# Side-chain changes in a minibinder against a STAS domain-containing protein

The target was a STAS domain-containing protein from Marinilabiliaceae.

Target sequence: MDTAFSVDVKHDKNQSKILISGELIINHICKIRESILDAVDFSNNLDIRITNPSSLDVTFIQLMSSVKKSFENKGKECTIEGMFSEEIHGLISNAGFNNLFKL

Starting minibinder: SMKKFFLEMASEFLSESDPENRELYKEFMKMQIEDMKDNGVPPEDIAKVLRYSAEKVKDEDPEFAEFLLSQI

Structure prediction before any mutation:
Amino acid sequence: MDTAFSVDVKHDKNQSKILISGELIINHICKIRESILDAVDFSNNLDIRITNPSSLDVTFIQLMSSVKKSFENKGKECTIEGMFSEEIHGLISNAGFNNLFKL
Amino acid sequence: SMKKFFLEMASEFLSESDPENRELYKEFMKMQIEDMKDNGVPPEDIAKVLRYSAEKVKDEDPEFAEFLLSQI
């Protein structure tokens, strides 16, 4: 039984890592947000990697922006690295979020 | 820009037919308005974006237009 999205969390001593894939859209955004919030600890830096999502919409982009801002407000770093299709890359660029995602 | 991103989210709201998802878009639009404020966008410019969006959508979705105006 396949799930529509995946959020995998790994905690090292000094860093949290989150891998995200699948359908990153409004239909799943609440569960994706909950998975991240349940996993994050603002005492450590966060590394998010988004791997070949099958779809992505503006709600996911806003969620990533909000997570990054929350960490920076606490004096922590949040890096977000994405492997995106040409279409999704265009969405991010048109929205003006080129510096949100390290490619 | 943050203003263009807001307009894109408003456009996606118009295409959304699921009531629960429409409420989620509104929640995310409120988050985006706070981002604009935190990034120093003047209140008058935020109000302009909201009024422009409301005017663009009011014939198709008057309740959504009222929501947008309520954020001013």

All structures and binding effects described here were model predictions, and experiments might show otherwise.

## The two helices at the interface

The first variant combined Tyr25Val, Phe28His and Asp35Tyr in the binder's second helix. Tyr25 had rested on target Ile26 and Thr59, and Phe28 on Ile29, Thr59, Gln62 and Leu63, while Asp35 had hydrogen-bonded to Gln62 and paired with Lys69. According to the model, these changes severely compromised binding. No reliable pose emerged. Lost nonpolar packing was a plausible cause, although no single change could be blamed.

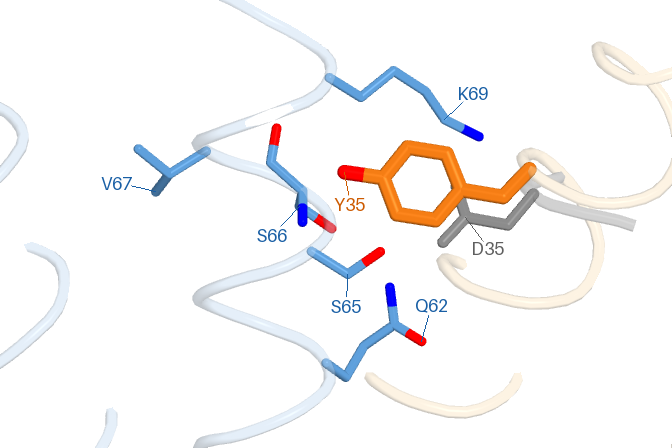
Asp35Tyr laid onto the baseline pose near target Gln62, Ser66 and Lys69, with the old side chain gray, the new one orange and target residues blue. Throughout, dashed lines are the polar contacts of just the one model drawn; the text follows the consensus of the predictions, so the two can differ.

Glu27Val altered a second-helix residue that had only grazed target Arg33. The variant was predicted to lower affinity, and its placement was uncertain. So faint a contact explained little, though valine may have cost both helix stability and a loose attraction to the arginine.

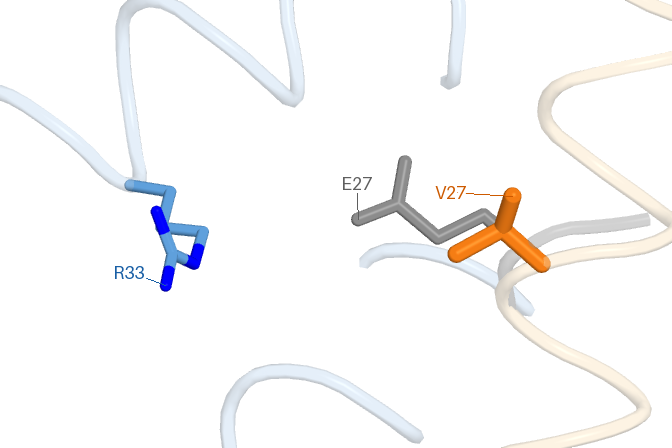
Glu27Val beside target Arg33.

In the first helix, Phe5Val replaced a ring that had lain against target Val58, Ile61, Gln62, Ala95 and Phe97. This binder was computed to be looser than the baseline. It could not be placed with confidence, and valine was probably too short to span that largely hydrophobic patch.

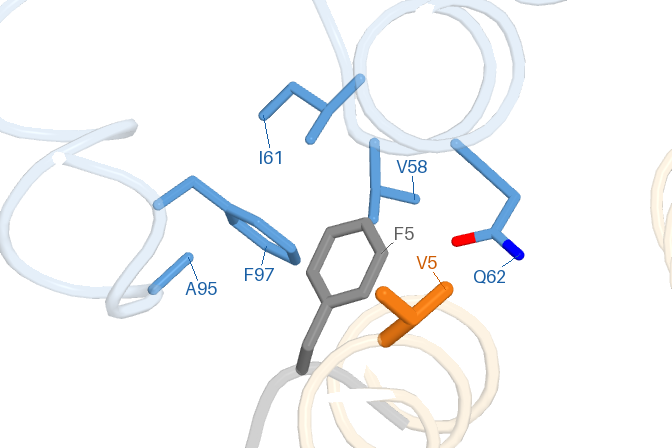
Phe5Val among target Val58, Ile61, Gln62, Ala95 and Phe97.

Glu12Gln, Asp38Asn and Asn39Lys were introduced together. Binder Glu12 had touched target Val58 near the like-charged Asp57, Asp38 had formed a salt bridge with target Lys69, and Asn39 had brushed the same lysine. Predicted binding was reduced, with no dependable pose. Removing an acid and adding a base near Lys69 may have outweighed any relief of repulsion at Asp57.

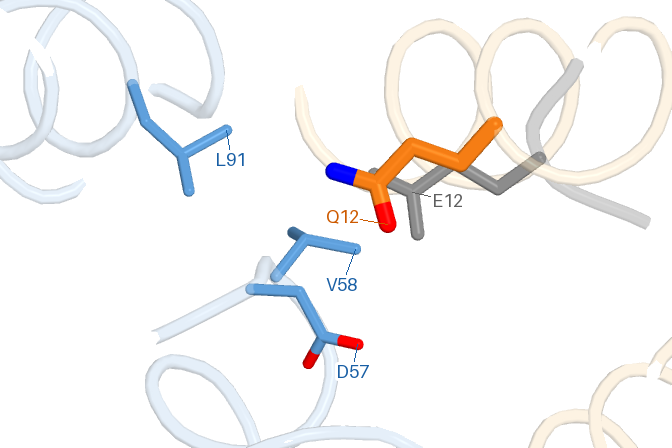
Glu12Gln near target Asp57, Val58 and Leu91.

The next variant carried Asn21Asp, Tyr25Gln and Glu27Asp, all in the second helix. Asn21 and Tyr25 had both contacted target Ile26, Tyr25 had also reached Thr59, and Glu27 had lain at the edge of Arg33. In the model, binding appeared to suffer greatly. The complex was left unresolved, perhaps because a new charge and the loss of a ring made a poor match for the isoleucine.

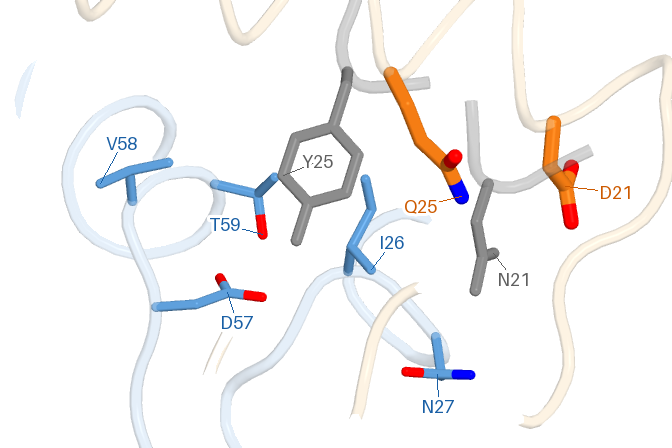
Tyr25Gln and Asn21Asp near target Ile26, Asn27 and Thr59.

Met9Ile changed a first-helix residue that had packed against target Val58 and Gln62. It was classed as strongly affinity-lowering in the prediction, and no trustworthy pose was obtained. Isoleucine is also hydrophobic, so the likely difficulty was its shape, which branches next to the backbone and reaches less far.

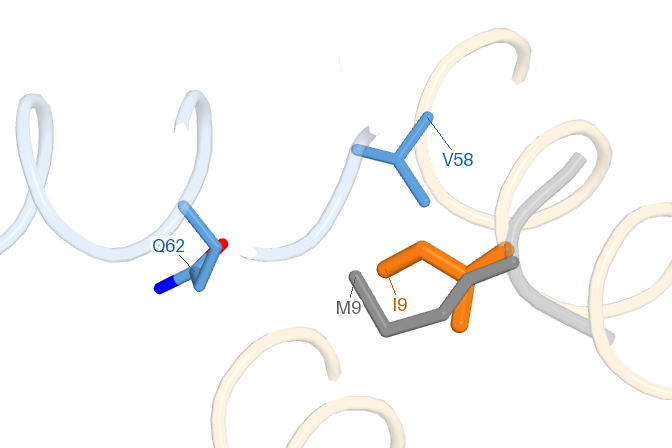
Met9Ile beside target Val58 and Gln62.

Asp35Asn removed the charge from the second-helix residue that had bonded to target Gln62 and Lys69. The binder was predicted to be much tighter than the baseline, which it replaced. The pose shifted, and Asn35 hydrogen-bonded to target Ser70. Binder Glu8 and Asn21 gained hydrogen bonds to target Gln62 and Asn27, respectively, and Met9 met Thr59, while Phe5 left Val58, Ile61 and Ala95. The original salt bridge thus seemed dispensable, and the benefit may have come from the rearrangement as a whole.

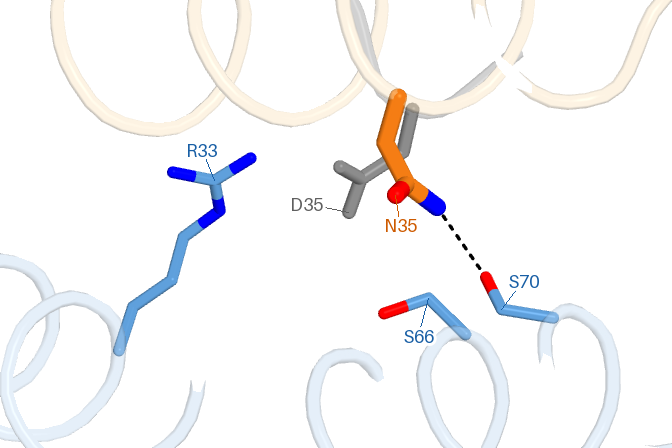
Asp35Asn near target Arg33, Ser66 and Ser70, with the old binder laid onto the new pose.

## Contacts along the target's helices and loops

On the Asn35 baseline, Glu12Pro changed a first-helix residue resting on target Val58. Modelled binding fell sharply, and no credible pose remained. Proline lacks a backbone amide hydrogen and probably disrupted the helix.

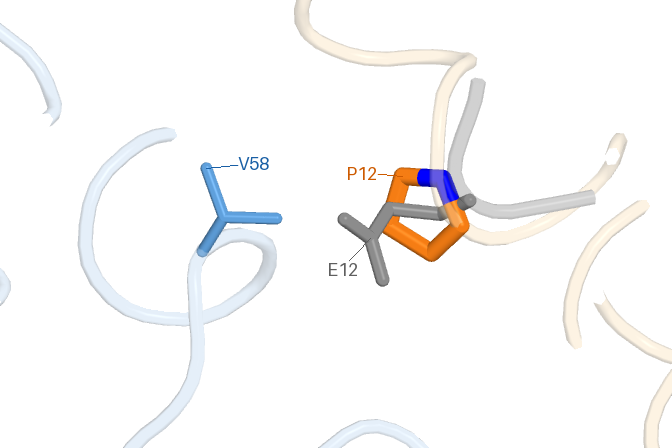
Glu12Pro laid onto the baseline pose beside target Val58.

Ser15Ala, further along that helix, involved a residue with no persistent target contact. The calculation suggested that it badly impaired binding. Alanine made no lasting contact either, so the interface did not account for the result.

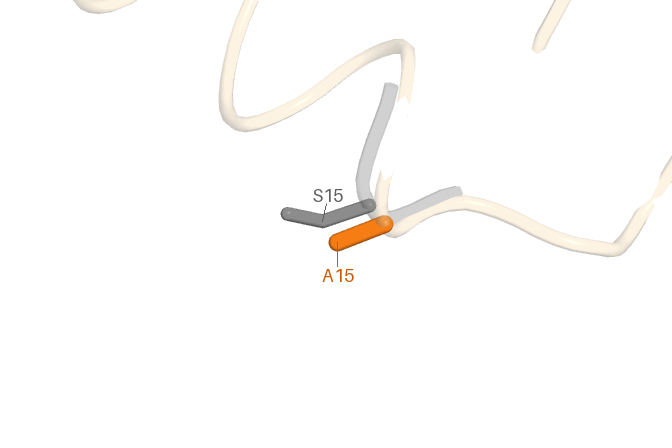
Ser15Ala, with no target residue close enough to be drawn.

Asn21Leu replaced the second-helix amide that had hydrogen-bonded to Asn27 in a target loop. The variant was predicted to lower affinity substantially. Its pose was uncertain, but leucine could not have kept that bond, which suggested a preference for a small, neutral polar residue here.

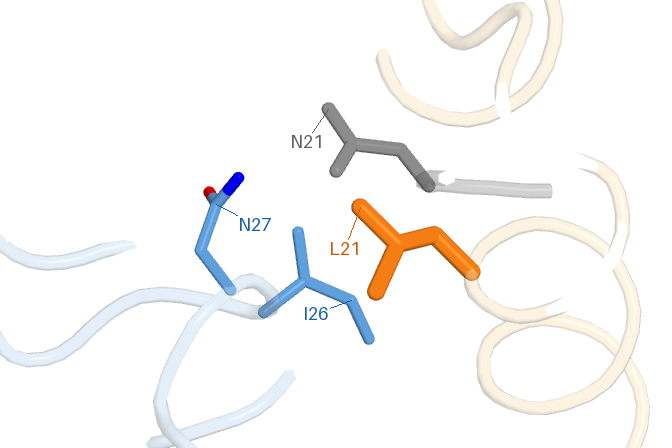
Asn21Leu near target Ile26 and Asn27.

Phe28Leu shrank the binder side chain that had sat against target Ile29, Thr59 and Leu63. The binder was expected to be far looser than the baseline and had no well-defined placement. Hydrophobicity alone seemed insufficient, perhaps because leucine could not cover this surface as the flat ring had.

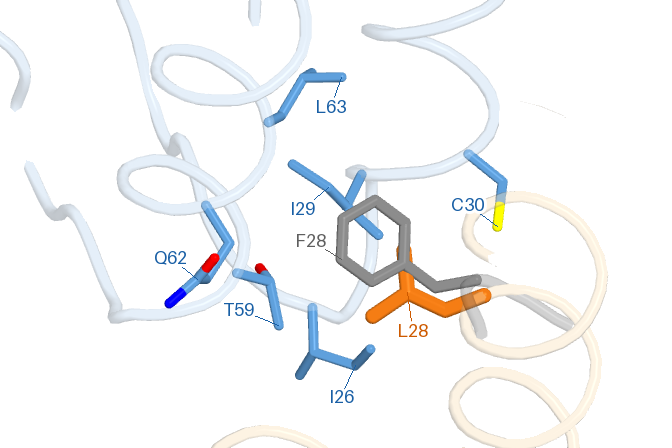
Phe28Leu laid onto the baseline pose near target Ile29, Thr59 and Leu63.

Near the start of the first helix, Lys4Leu replaced a residue that had hydrogen-bonded to the backbone of target Ala95 and leaned on Phe97. Predicted binding was greatly reduced, and the model settled on no pose. Leucine offered a nonpolar surface but presumably lacked the length and the hydrogen-bond donor that suited this site.

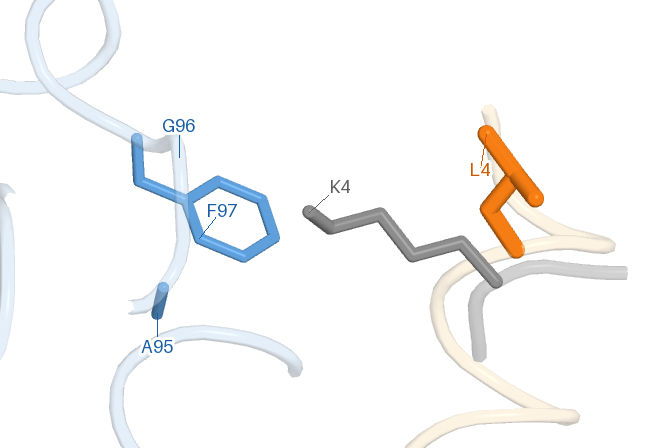
Lys4Leu laid onto the baseline pose near target Ala95, Gly96 and Phe97.

Met9Ile was then tried on the Asn35 baseline, where the methionine lay against target Thr59. According to the model, it again damaged binding severely and gave no reliable complex. The same result from two baselines strengthened the inference that branching near the backbone was unsuitable here.

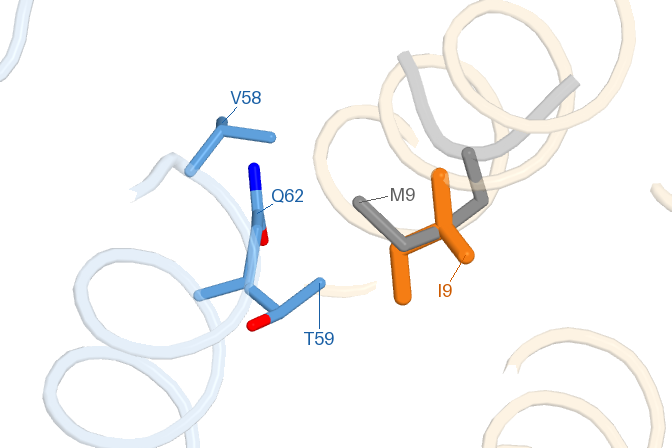
Met9Ile laid onto the baseline pose near target Val58, Thr59 and Gln62.

Met31Trp enlarged a second-helix residue that had touched target Cys30 and Arg33, with a backbone hydrogen bond to the latter. It was predicted to be strongly affinity-lowering. In a shifted pose, the tryptophan contacted target Arg33, Leu37, Leu63 and Ser66, and binder Asn39 bonded to target Asn73. However, the hydrogen bonds from binder Glu8 to Gln62 and from Asn21 to Asn27 disappeared. The bulky ring may have won its local packing by displacing the rest of the binder.

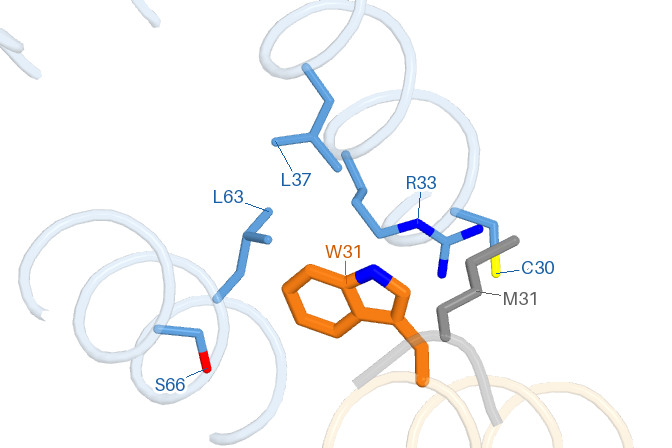
Met31Trp among target Cys30, Arg33, Leu37, Leu63 and Ser66.

Phe5Ser changed the first-helix ring, which in this baseline packed against target Gln62. The binder was computed to be much looser, with no convincing pose. As with valine, a small side chain seemed unable to stand in for the ring, whether through lost target contact or poorer packing within the binder.

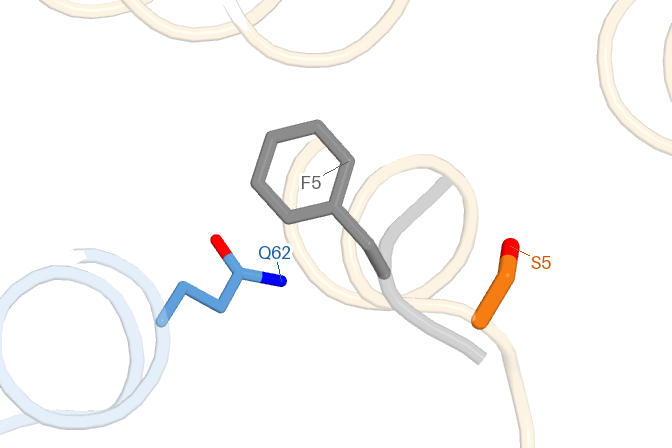
Phe5Ser beside target Gln62.

## The central faces and their polar margins

Lys4Arg, Met31Asn and Asn35Leu were made together. Binder Lys4 had engaged target Ala95 and Phe97, Met31 had met Cys30 and Arg33, and Asn35 had bonded to Ser70. Predicted binding improved, and this variant became the baseline.

The pose moved again. Arg4 held no consistent contact, Asn31 lightly touched target Arg33, Gln62 and Ser66, and Leu35 packed against Ser65 and Lys69. Binder Phe5 returned to target Val58, Ile61 and Phe97, while the Glu8 and Asn21 hydrogen bonds and the contact of Met9 with Thr59 were lost. Reseating Phe5 and placing leucine along the lysine's hydrocarbon stem may have helped, but the three contributions could not be separated.

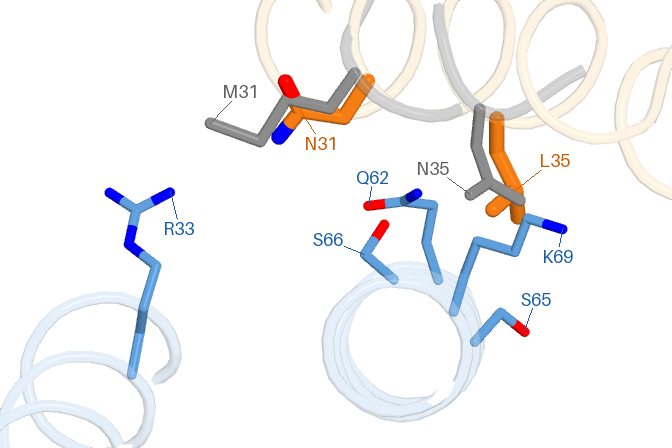
Asn35Leu and Met31Asn near target Arg33, Gln62, Ser65, Ser66 and Lys69, with the old binder laid onto the new pose.

Met9Phe altered the first-helix methionine, which now lay against target Val58 and Gln62 once more. In the model it appeared to boost binding, and it was carried forward. The ring kept both partners. Binder Glu12 gained a hydrogen bond to the backbone of target Val58 and contact with Asp57, despite their like charges, while binder Asp38 lost contact with Lys69. Phenylalanine probably filled the site more fully than methionine, without isoleucine's branch beside the backbone.

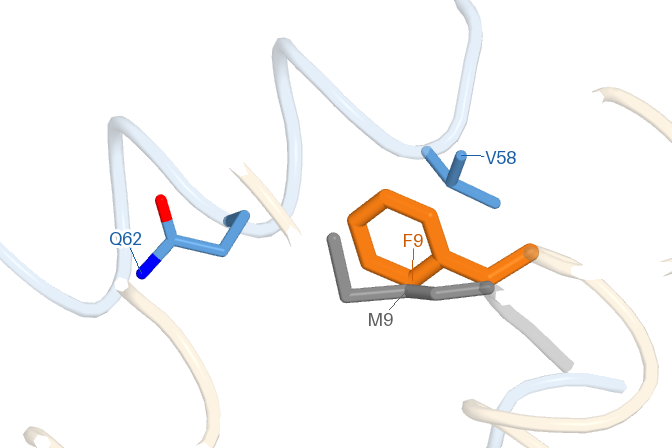
Met9Phe beside target Val58 and Gln62.

Asn21Met, Glu27Arg and Phe28Tyr were combined in the second helix. Asn21 had rested on target Ile26, Glu27 had by now formed a salt bridge with Arg33, and Phe28 had contacted Ile29, Thr59 and Gln62. The variant was predicted to lower affinity greatly and could not be positioned reliably. Setting arginine against arginine and burying a hydroxyl were both plausible costs, as was losing the amide at position 21, but none was tested alone.

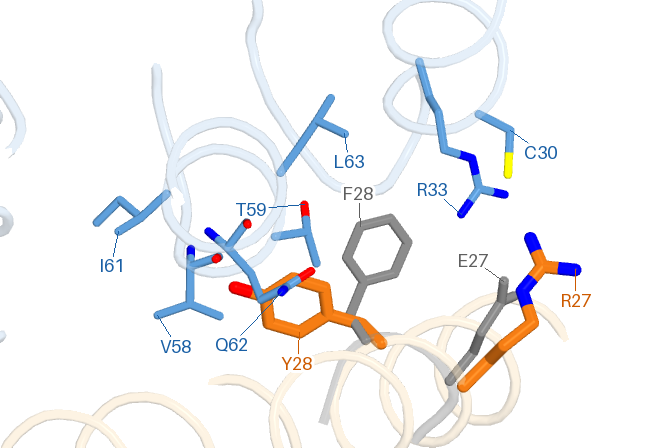
Phe28Tyr and Glu27Arg laid onto the baseline pose near target Arg33, Thr59, Gln62 and Leu63.

## What the target favored

The best design was the Met9Phe variant, which differed from the start by Lys4Arg, Met9Phe, Met31Asn and Asp35Leu. Its predicted binding was far better than that of the starting design, and its interface was modelled with confidence.

Final minibinder: SMKRFFLEFASEFLSESDPENRELYKEFMKNQIELMKDNGVPPEDIAKVLRYSAEKVKDEDPEFAEFLLSQI

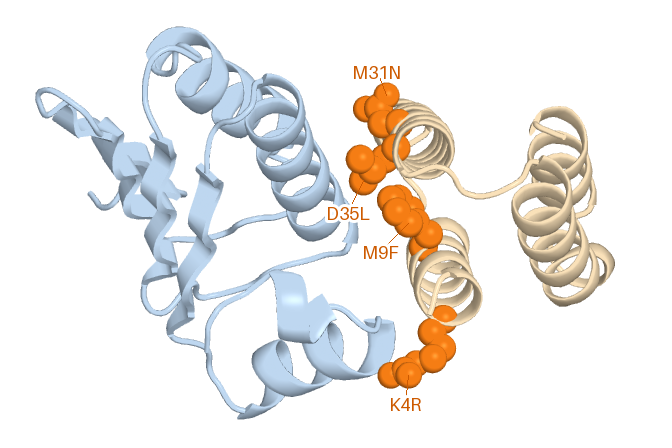
The whole final complex, with the target pale blue, the binder pale orange and side chains that differ from the start as orange spheres.

The predictions favored an aromatic center. Binder Phe5 covered target Val58, Ile61, Gln62, Ala95 and Phe97, Phe9 lay against Val58 and Gln62, and Phe28 met Ile29, Thr59 and Gln62. Binder Leu24 and Tyr25 extended this surface over target Ile26, although Leu24 was never varied and Tyr25 was changed only in combinations.

At the margins, the predictions favored a long basic residue at binder position 4, where arginine ultimately bonded to the backbone of target Asn94. They also supported keeping Asn21 beside target Ile26, Glu27 opposite Arg33, and Glu12 at the Val58 backbone. Position 35 fared better as neutral asparagine than as aspartate, and leucine there and a small residue at 31 belonged to a jointly favorable set.

The changes to avoid, on this computed evidence, were smaller side chains at binder positions 5 and 28, isoleucine at 9, proline at 12, leucine at 4 or 21, valine at 27 and tryptophan at 31. Alanine at 15 was also disfavored, for reasons the contacts did not reveal.